The target was a cupredoxin domain-containing protein from Castellaniella.

Target sequence: MPAHAPAHTPAHAQEHAQPERVIEIAMDDAMRFHPDRIPVRPGETVRLRLHNAGRLAHEFVLGKPDEILAHAQEMRAHPGMPAHHEANALTLEPGRSGELVWTFAQPGTLDFACTIPGHYEAGMRGRFLIE

Starting nanobody (VHH), numbered sequentially along the chain: QVQLQESGGGLVQAGGSLRLSCAASGTLSNVVQMGWYRQAPGKERELVASITDDGSTNYADSVKGRFTISRDNAKNTVYLQMNSLKPEDTAVYYCAVLRILPSNPYGTHLYWGQGTQVTVSS

Predicted starting complex, target first:
Amino acid sequence: MPAHAPAHTPAHAQEHAQPERVIEIAMDDAMRFHPDRIPVRPGETVRLRLHNAGRLAHEFVLGKPDEILAHAQEMRAHPGMPAHHEANALTLEPGRSGELVWTFAQPGTLDFACTIPGHYEAGMRGRFLIE
Amino acid sequence: QVQLQESGGGLVQAGGSLRLSCAASGTLSNVVQMGWYRQAPGKERELVASITDDGSTNYADSVKGRFTISRDNAKNTVYLQMNSLKPEDTAVYYCAVLRILPSNPYGTHLYWGQGTQVTVSS
Repeated sequence: MPAHAPAHTPAHAQEHAQPERVIEIAMDDAMRFHPDRIPVRPGETVRLRLHNAGRLAHEFVLGKPDEILAHAQEMRAHPGMPAHHEANALTLEPGRSGELVWTFAQPGTLDFACTIPGHYEAGMRGRFLIE
Repeated sequence: QVQLQESGGGLVQAGGSLRLSCAASGTLSNVVQMGWYRQAPGKERELVASITDDGSTNYADSVKGRFTISRDNAKNTVYLQMNSLKPEDTAVYYCAVLRILPSNPYGTHLYWGQGTQVTVSS
């Protein structure tokens, strides 16, 4: 188990204190997140608005590198199966948007990636800088 | 099923220029991206530049303004024009092609060339 994410609620982001910063992240078929390096502050709660601007399915998985690798291995073991909704992950079909709400508790870095086979290897990843 | 042949590497003085070429052949249906990656000794392979099937480009920050990716669709060839080269650009440069696999809407595969050495002397 990743040390990790708050309790999962499949249909809704968890409620947090307002006003909260909104960060918009686009995903595209160039295998990139825009932006791909995002500064945040320790203790900050943000609403991540994700948009798939491509023609392929894309995924946003938030975690430490080993957690992201484990998720990627799960995806390879079940080809053709859509990823499940999780507190730290969202799969978006072409043209769709979704949201995750996240609190960055500790200074350091936290990675995000698309773990669909080929996408991660092509460089579809990014990083939060928690400073 | 995709064969990639890189050319154009070599030794060049700092401030100089090189142009890399990568010819793709084999099964080229559903190619969504072509690109250049590089790997210096002891480092991970990193993206240098990519170009999508609709012509959109992406560059690593370290090469923006110095390198230009382009493609010739008639020849299935991608190019990397490298200007204002620095010793830090020394690496093996790999061509890569990302292709959607048939019958798997969540499956793509990244094909790699064998690499071409670029060495920038000070």

All structures and binding effects described here were computed, not measured.

The first mutant combined D53->P in the nanobody's CDR2 with L98->G and Y106->K in CDR3. D53 had formed a salt bridge with target R55, and L98 had rested on target M31 and G118. Y106 had lain against target A57, G80 and P82 while hydrogen bonding to E93. Predicted binding was weaker, so the starting design remained the parent. The mutant could not be placed reliably on the target. Losing a charge pair and two large packing groups probably hurt, but their effects could not be separated.

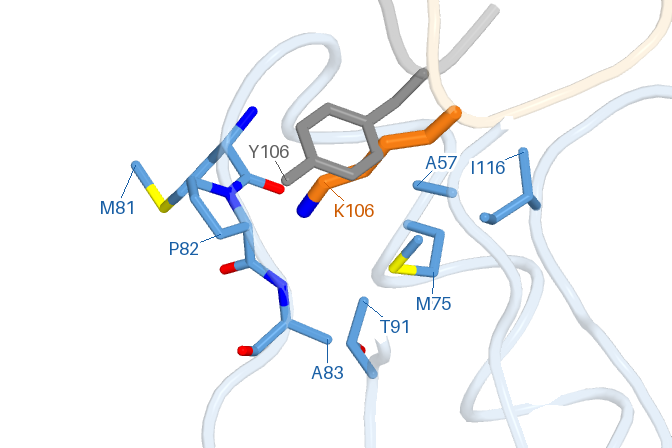
Y106->K near target A57, P82 and T91, overlaid on the parent's pose, with the old side chain gray, the new one orange and target residues blue. Here and below, any dashes link polar atoms that lie close in one sampled model; the description keeps to bonds found in a majority of the models.

Next, L98->Y alone replaced the leucine that sat on target M31 and G118. It came out behind in the prediction, with no convincing binding arrangement. A rigid aromatic ring with a polar tip may have been too bulky for the space beside the methionine.

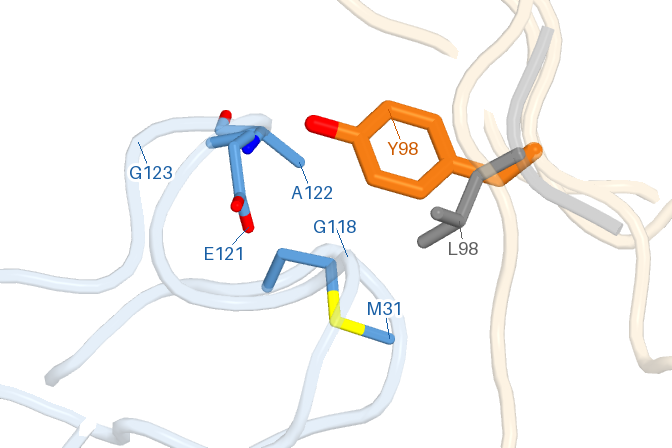
L98->Y overlaid on the parent's pose, near target M31, G118 and A122.

L98->Y was then paired with S50->T in CDR2 and L110->M in CDR3. Besides L98's contacts with target M31 and G118, S50 had grazed target A30 and L110 had leaned on target A122. This mutant was predicted to bind more weakly, and its placement was uncertain. The tyrosine could have explained the loss by itself, and the other two mutations did not rescue it.

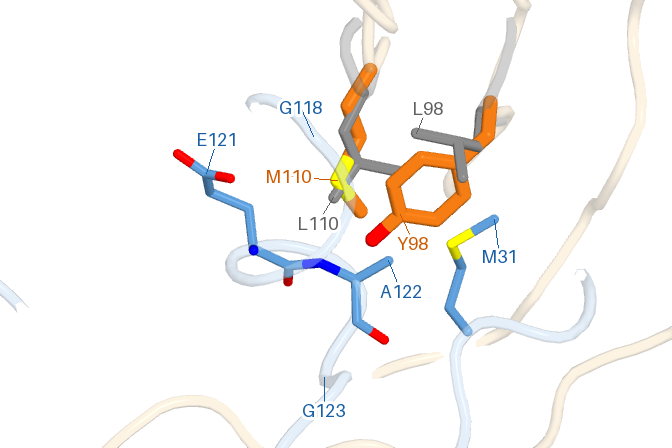
L98->Y and L110->M overlaid on the parent's pose, near target M31, E121 and A122.

Another mutant carried D53->R, N58->D and L110->V. D53 had paired with target R55, N58 in CDR2 had just reached target R32, and L110 had contacted target A122. The combination was predicted to be damaging and gave no trustworthy complex. Pointing an arginine at target R55 plausibly turned attraction into repulsion, although that mutation was never tested alone.

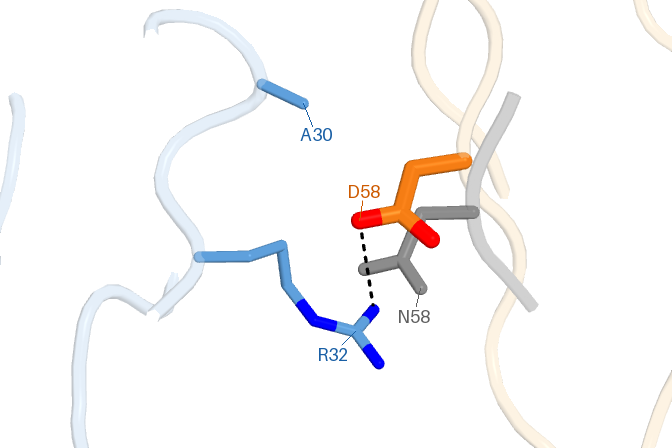
N58->D beside target A30 and R32.

Q33->L changed a CDR1 glutamine that had only brushed target D29, A30, M31 and A122. The mutant was predicted to bind much more tightly and became the parent. L33 settled against target A30. This largely nonpolar patch probably suited leucine better than an amide, which is costly to bury without hydrogen-bond partners.

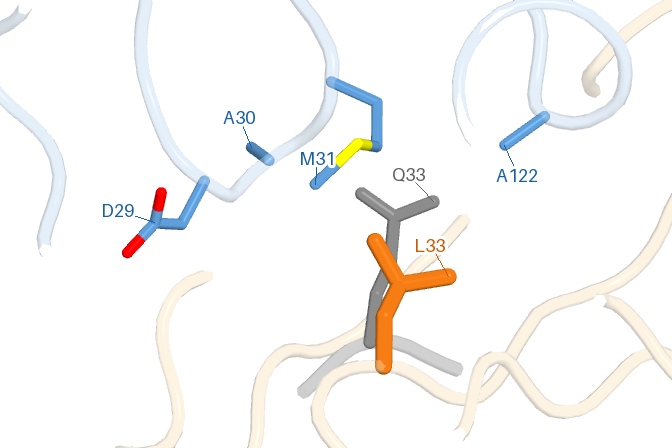
Q33->L among target D29, A30, M31 and A122.

L33->G then removed the side chain that lay on target A30. Predicted binding was far weaker. G33 made no lasting contact, T52 lost its packing on target A30, and N58 lost its packing on target R32. D53 regained its salt bridge to target R55, absent in this parent, without making up the loss. The leucine may therefore have helped seat CDR2 as well as supplying its own contact.

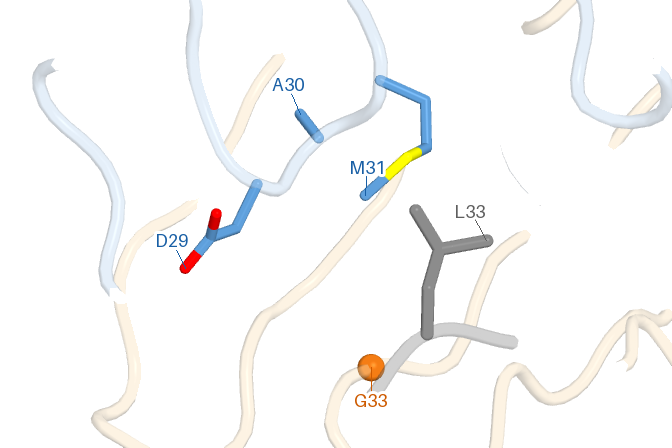
L33->G near target D29, A30 and M31.

L33->I put an isomer of leucine at the same contact with target A30. It came out behind in the prediction. Yet I33 touched both A30 and M31 of the target, D53 paired with target R55, and Y106 reached target T91. These contacts did not explain the result, though branching closer to the backbone may have made the fit less comfortable.

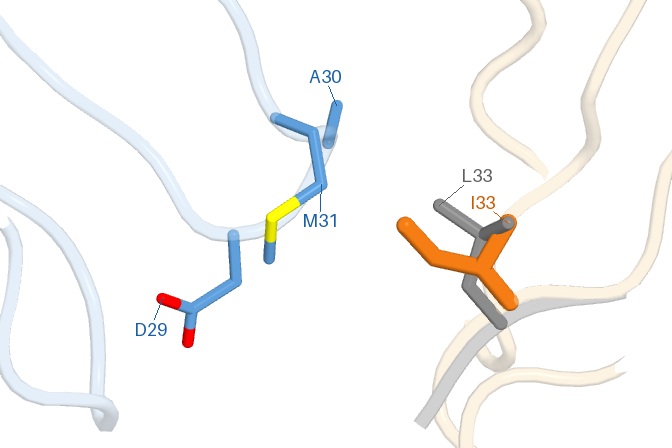
L33->I near target D29, A30 and M31.

S103->G altered a CDR3 serine with no persistent target contact. It was predicted to be tolerated, with no real gain, and was not kept. The glycine also stayed clear of the target, suggesting that the serine side chain mattered little.

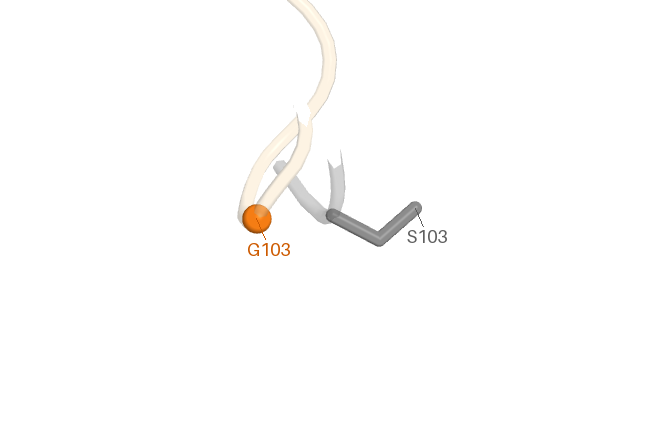
S103->G, with no target residue close enough to draw.

L101->H changed another CDR3 residue without a steady partner on the target. Predicted binding was about the same, and the parent was retained. H101 found no partner either, and the return of the salt bridge between D53 and target R55 brought no evident benefit.

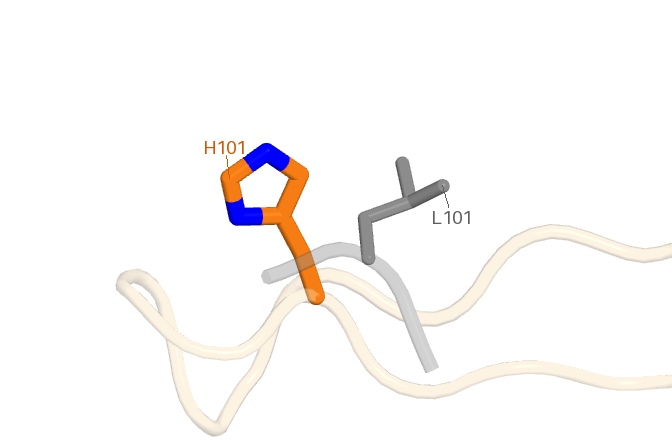
L101->H, with no target residue within drawing range.

L33->I, N104->K and L110->F came together. L33 had rested on target A30, N104 in CDR3 had skimmed target P79 and G80, and L110 had packed against target E121 and A122. The mutant was predicted to bind far more weakly and had no dependable bound structure. Isoleucine alone had cost less, so the added lysine, the bulkier phenylalanine or both probably contributed.

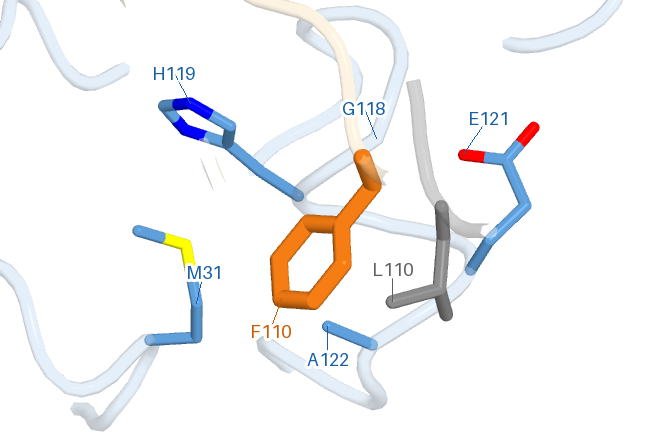
L110->F near target H119, E121 and A122.

N104->D placed a negative charge on the residue that had lightly touched target P79 and G80. The prediction put it level with the parent, and it was not carried forward. D104 held no steady contact, while Y106 gained packing against target E93. The asparagine's glancing contact appeared dispensable.

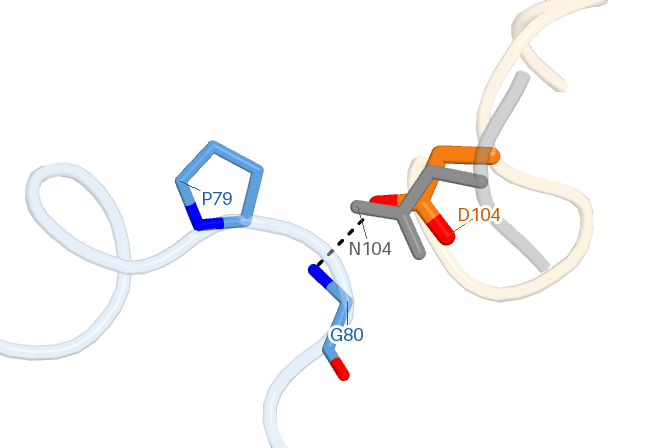
N104->D beside target P79 and G80.

L98->V shortened the side chain lying on target M31 and G118. This was predicted to be highly damaging. V98 only grazed target M31 and A122, and new contacts from L47 to target R32 and from D53 to target R55 did not compensate. Taken with the tyrosine result, this suggested a site with a narrow size preference, which leucine filled without crowding.

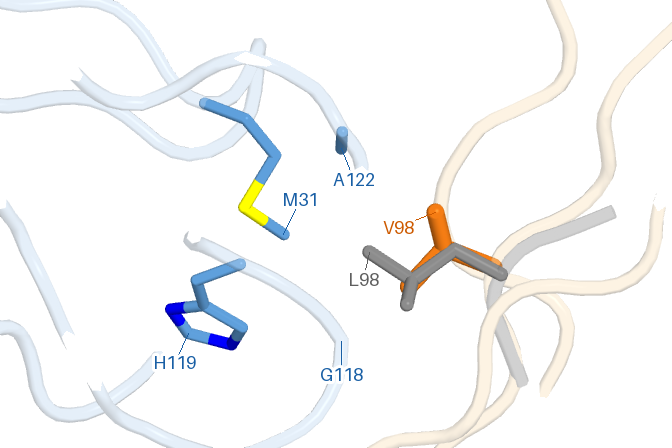
L98->V among target M31, G118, H119 and A122.

The next mutant joined S29->R in CDR1 with I100->A and G107->R in CDR3. I100 had packed against target L56, while the other two had no stable contacts. Predicted binding was stronger, and all three mutations passed into the new parent. Neither arginine engaged the target steadily, and A100 scarcely reached target L56. However, P105 gained a backbone-to-backbone hydrogen bond with target A57, V32 met target D29, and L33 shifted from target A30 to M31. Trimming residue 100 may have let CDR3 settle closer, but no single mutation could be credited.

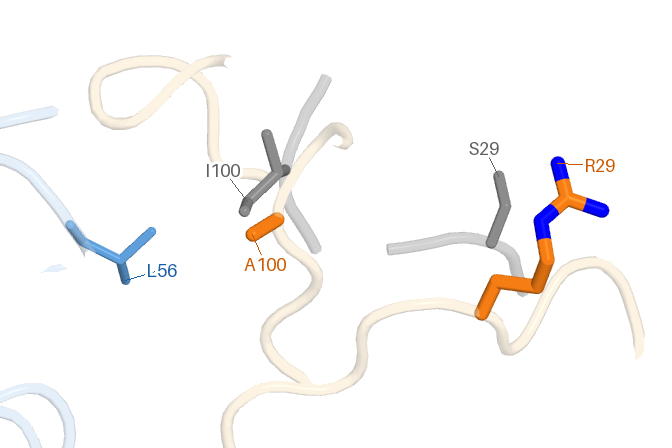
I100->A and S29->R, shown with target L56.

L33->R, N58->Y and Y106->P followed. L33 had contacted target M31, N58 had lain along target R32, and Y106 had touched target A57, P82 and E93, hydrogen bonding to the glutamate. The mutant came out far behind in the prediction, with no reliable placement. A charge at the nonpolar patch and the loss of the tyrosine's ring and hydroxyl were both plausible causes.

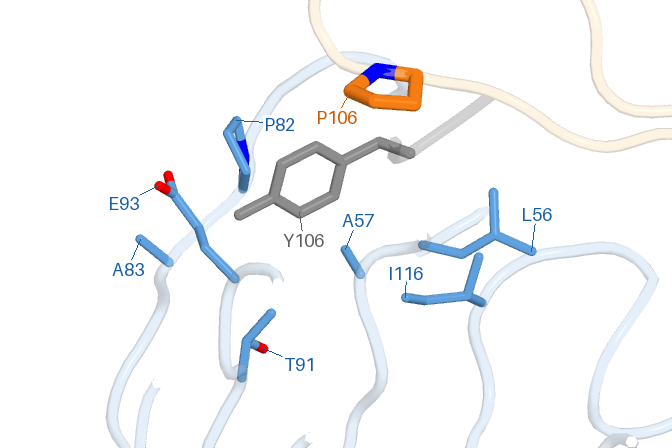
Y106->P overlaid on the parent's pose, near target A57, P82 and E93.

T108->R replaced a CDR3 threonine that had packed against target L56 and hydrogen bonded to target H119 and the backbone of P117. Predicted binding was much weaker, and no credible complex emerged. A long, charged arginine probably could neither fit there nor reproduce the short-range hydrogen bonds of a small hydroxyl side chain.

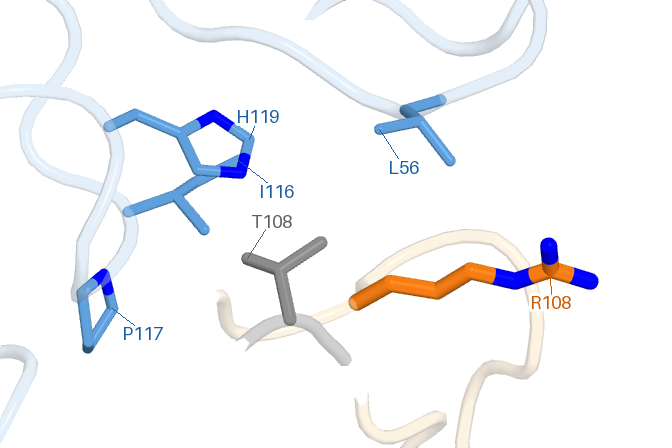
T108->R among target L56, I116, P117 and H119.

L101->H was tried again, now alongside R29, A100 and R107, in a parent where L101 still had no steady target contact. This time it was predicted to be advantageous and was kept. H101 made no lasting contact itself, but Y106 gained packing against target T91. The effect was presumably indirect, perhaps through loop shape, and seemed to depend on the mutations already present.

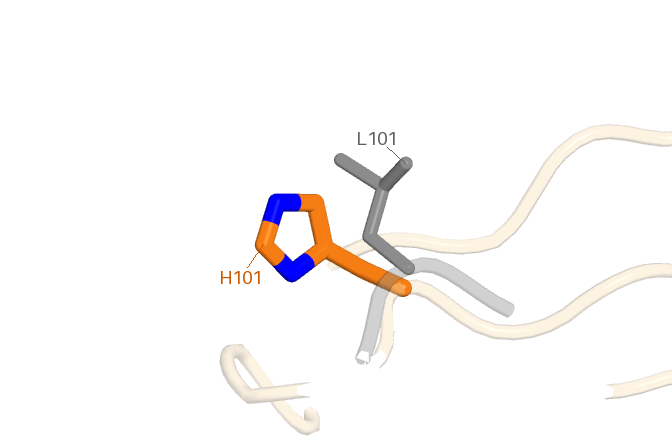
L101->H, with no target residue near enough to show.

V32->T, N58->L and Y106->L were made together. V32 in CDR1 had touched target D29 and L56, and N58 had touched target R32. Y106 had packed against target A57, T91 and E93 and hydrogen bonded to E93. The mutant was predicted to bind more weakly. T32 kept only target L56, L58 stayed on target R32, and L106 lay against target A57, G80 and I116 with no hydrogen bond. P105 traded its backbone bond to target A57 for packing and left target P94, while L33 lost target M31. The missing hydrogen bonds were a likely part of the cost.

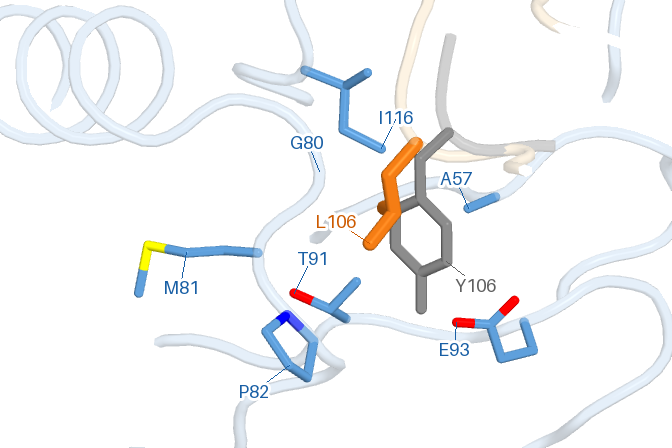
Y106->L near target A57, G80, E93 and I116.

V32->I, P105->L and Y106->V formed another mutant. V32 had contacted target D29 and L56, P105 had rested on target L56 and P94 while bonding to the A57 backbone, and Y106 had engaged target A57, T91 and E93. It came out behind in the prediction. L105 preserved the proline's contacts, but I32 kept only target L56 and V106 reached only target G80. L33 also lost its packing on target M31, as did T108 on target H119. Removing the tyrosine was again a reasonable suspect, though it was never isolated.

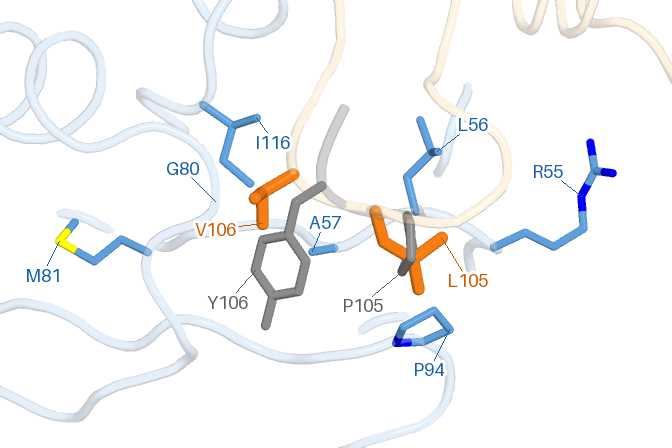
Y106->V and P105->L near target L56, A57, G80 and P94.

The best design overall carried S29->R, Q33->L, I100->A, L101->H and G107->R. It was predicted to bind far more tightly than the starting nanobody, with a confidently modelled interface.

Final sequence: QVQLQESGGGLVQAGGSLRLSCAASGTLRNVVLMGWYRQAPGKERELVASITDDGSTNYADSVKGRFTISRDNAKNTVYLQMNSLKPEDTAVYYCAVLRAHPSNPYRTHLYWGQGTQVTVSS

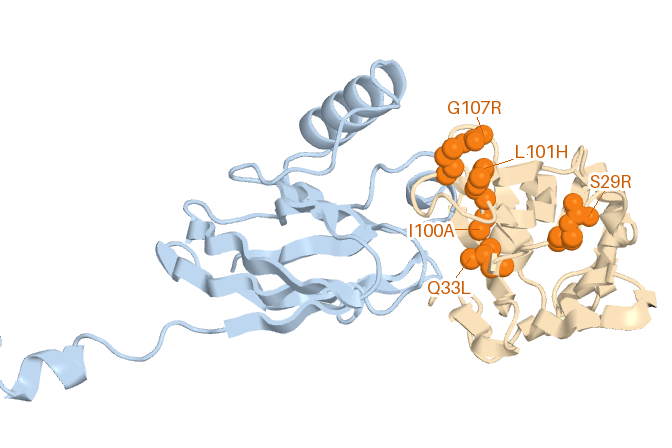
The whole final complex, with the target pale blue, the nanobody pale orange and side chains that differ from the start as orange spheres.

Against this target, the predictions favored leucines at binder positions 33 and 98, covering the nonpolar patch at target A30 and M31. They also favored a small hydrogen-bonding threonine at 108, facing target P117 and H119. Tyrosine at 106 appeared useful for reaching target A57, T91 and E93, though that evidence came from combined mutations. The best design also had a backbone hydrogen bond from P105 to target A57, with V32, Y37, T52, N58 and L110 completing the interface.

The predictions argued against glycine, glutamine or isoleucine at 33, a shorter or aromatic side chain at 98, and a long charged one at 108. The salt bridge from D53 to target R55 did not appear necessary, and it never made up for poorer packing. Positions with little direct contact, such as 101, offered room for predicted gains, but what helped there depended on the rest of the design.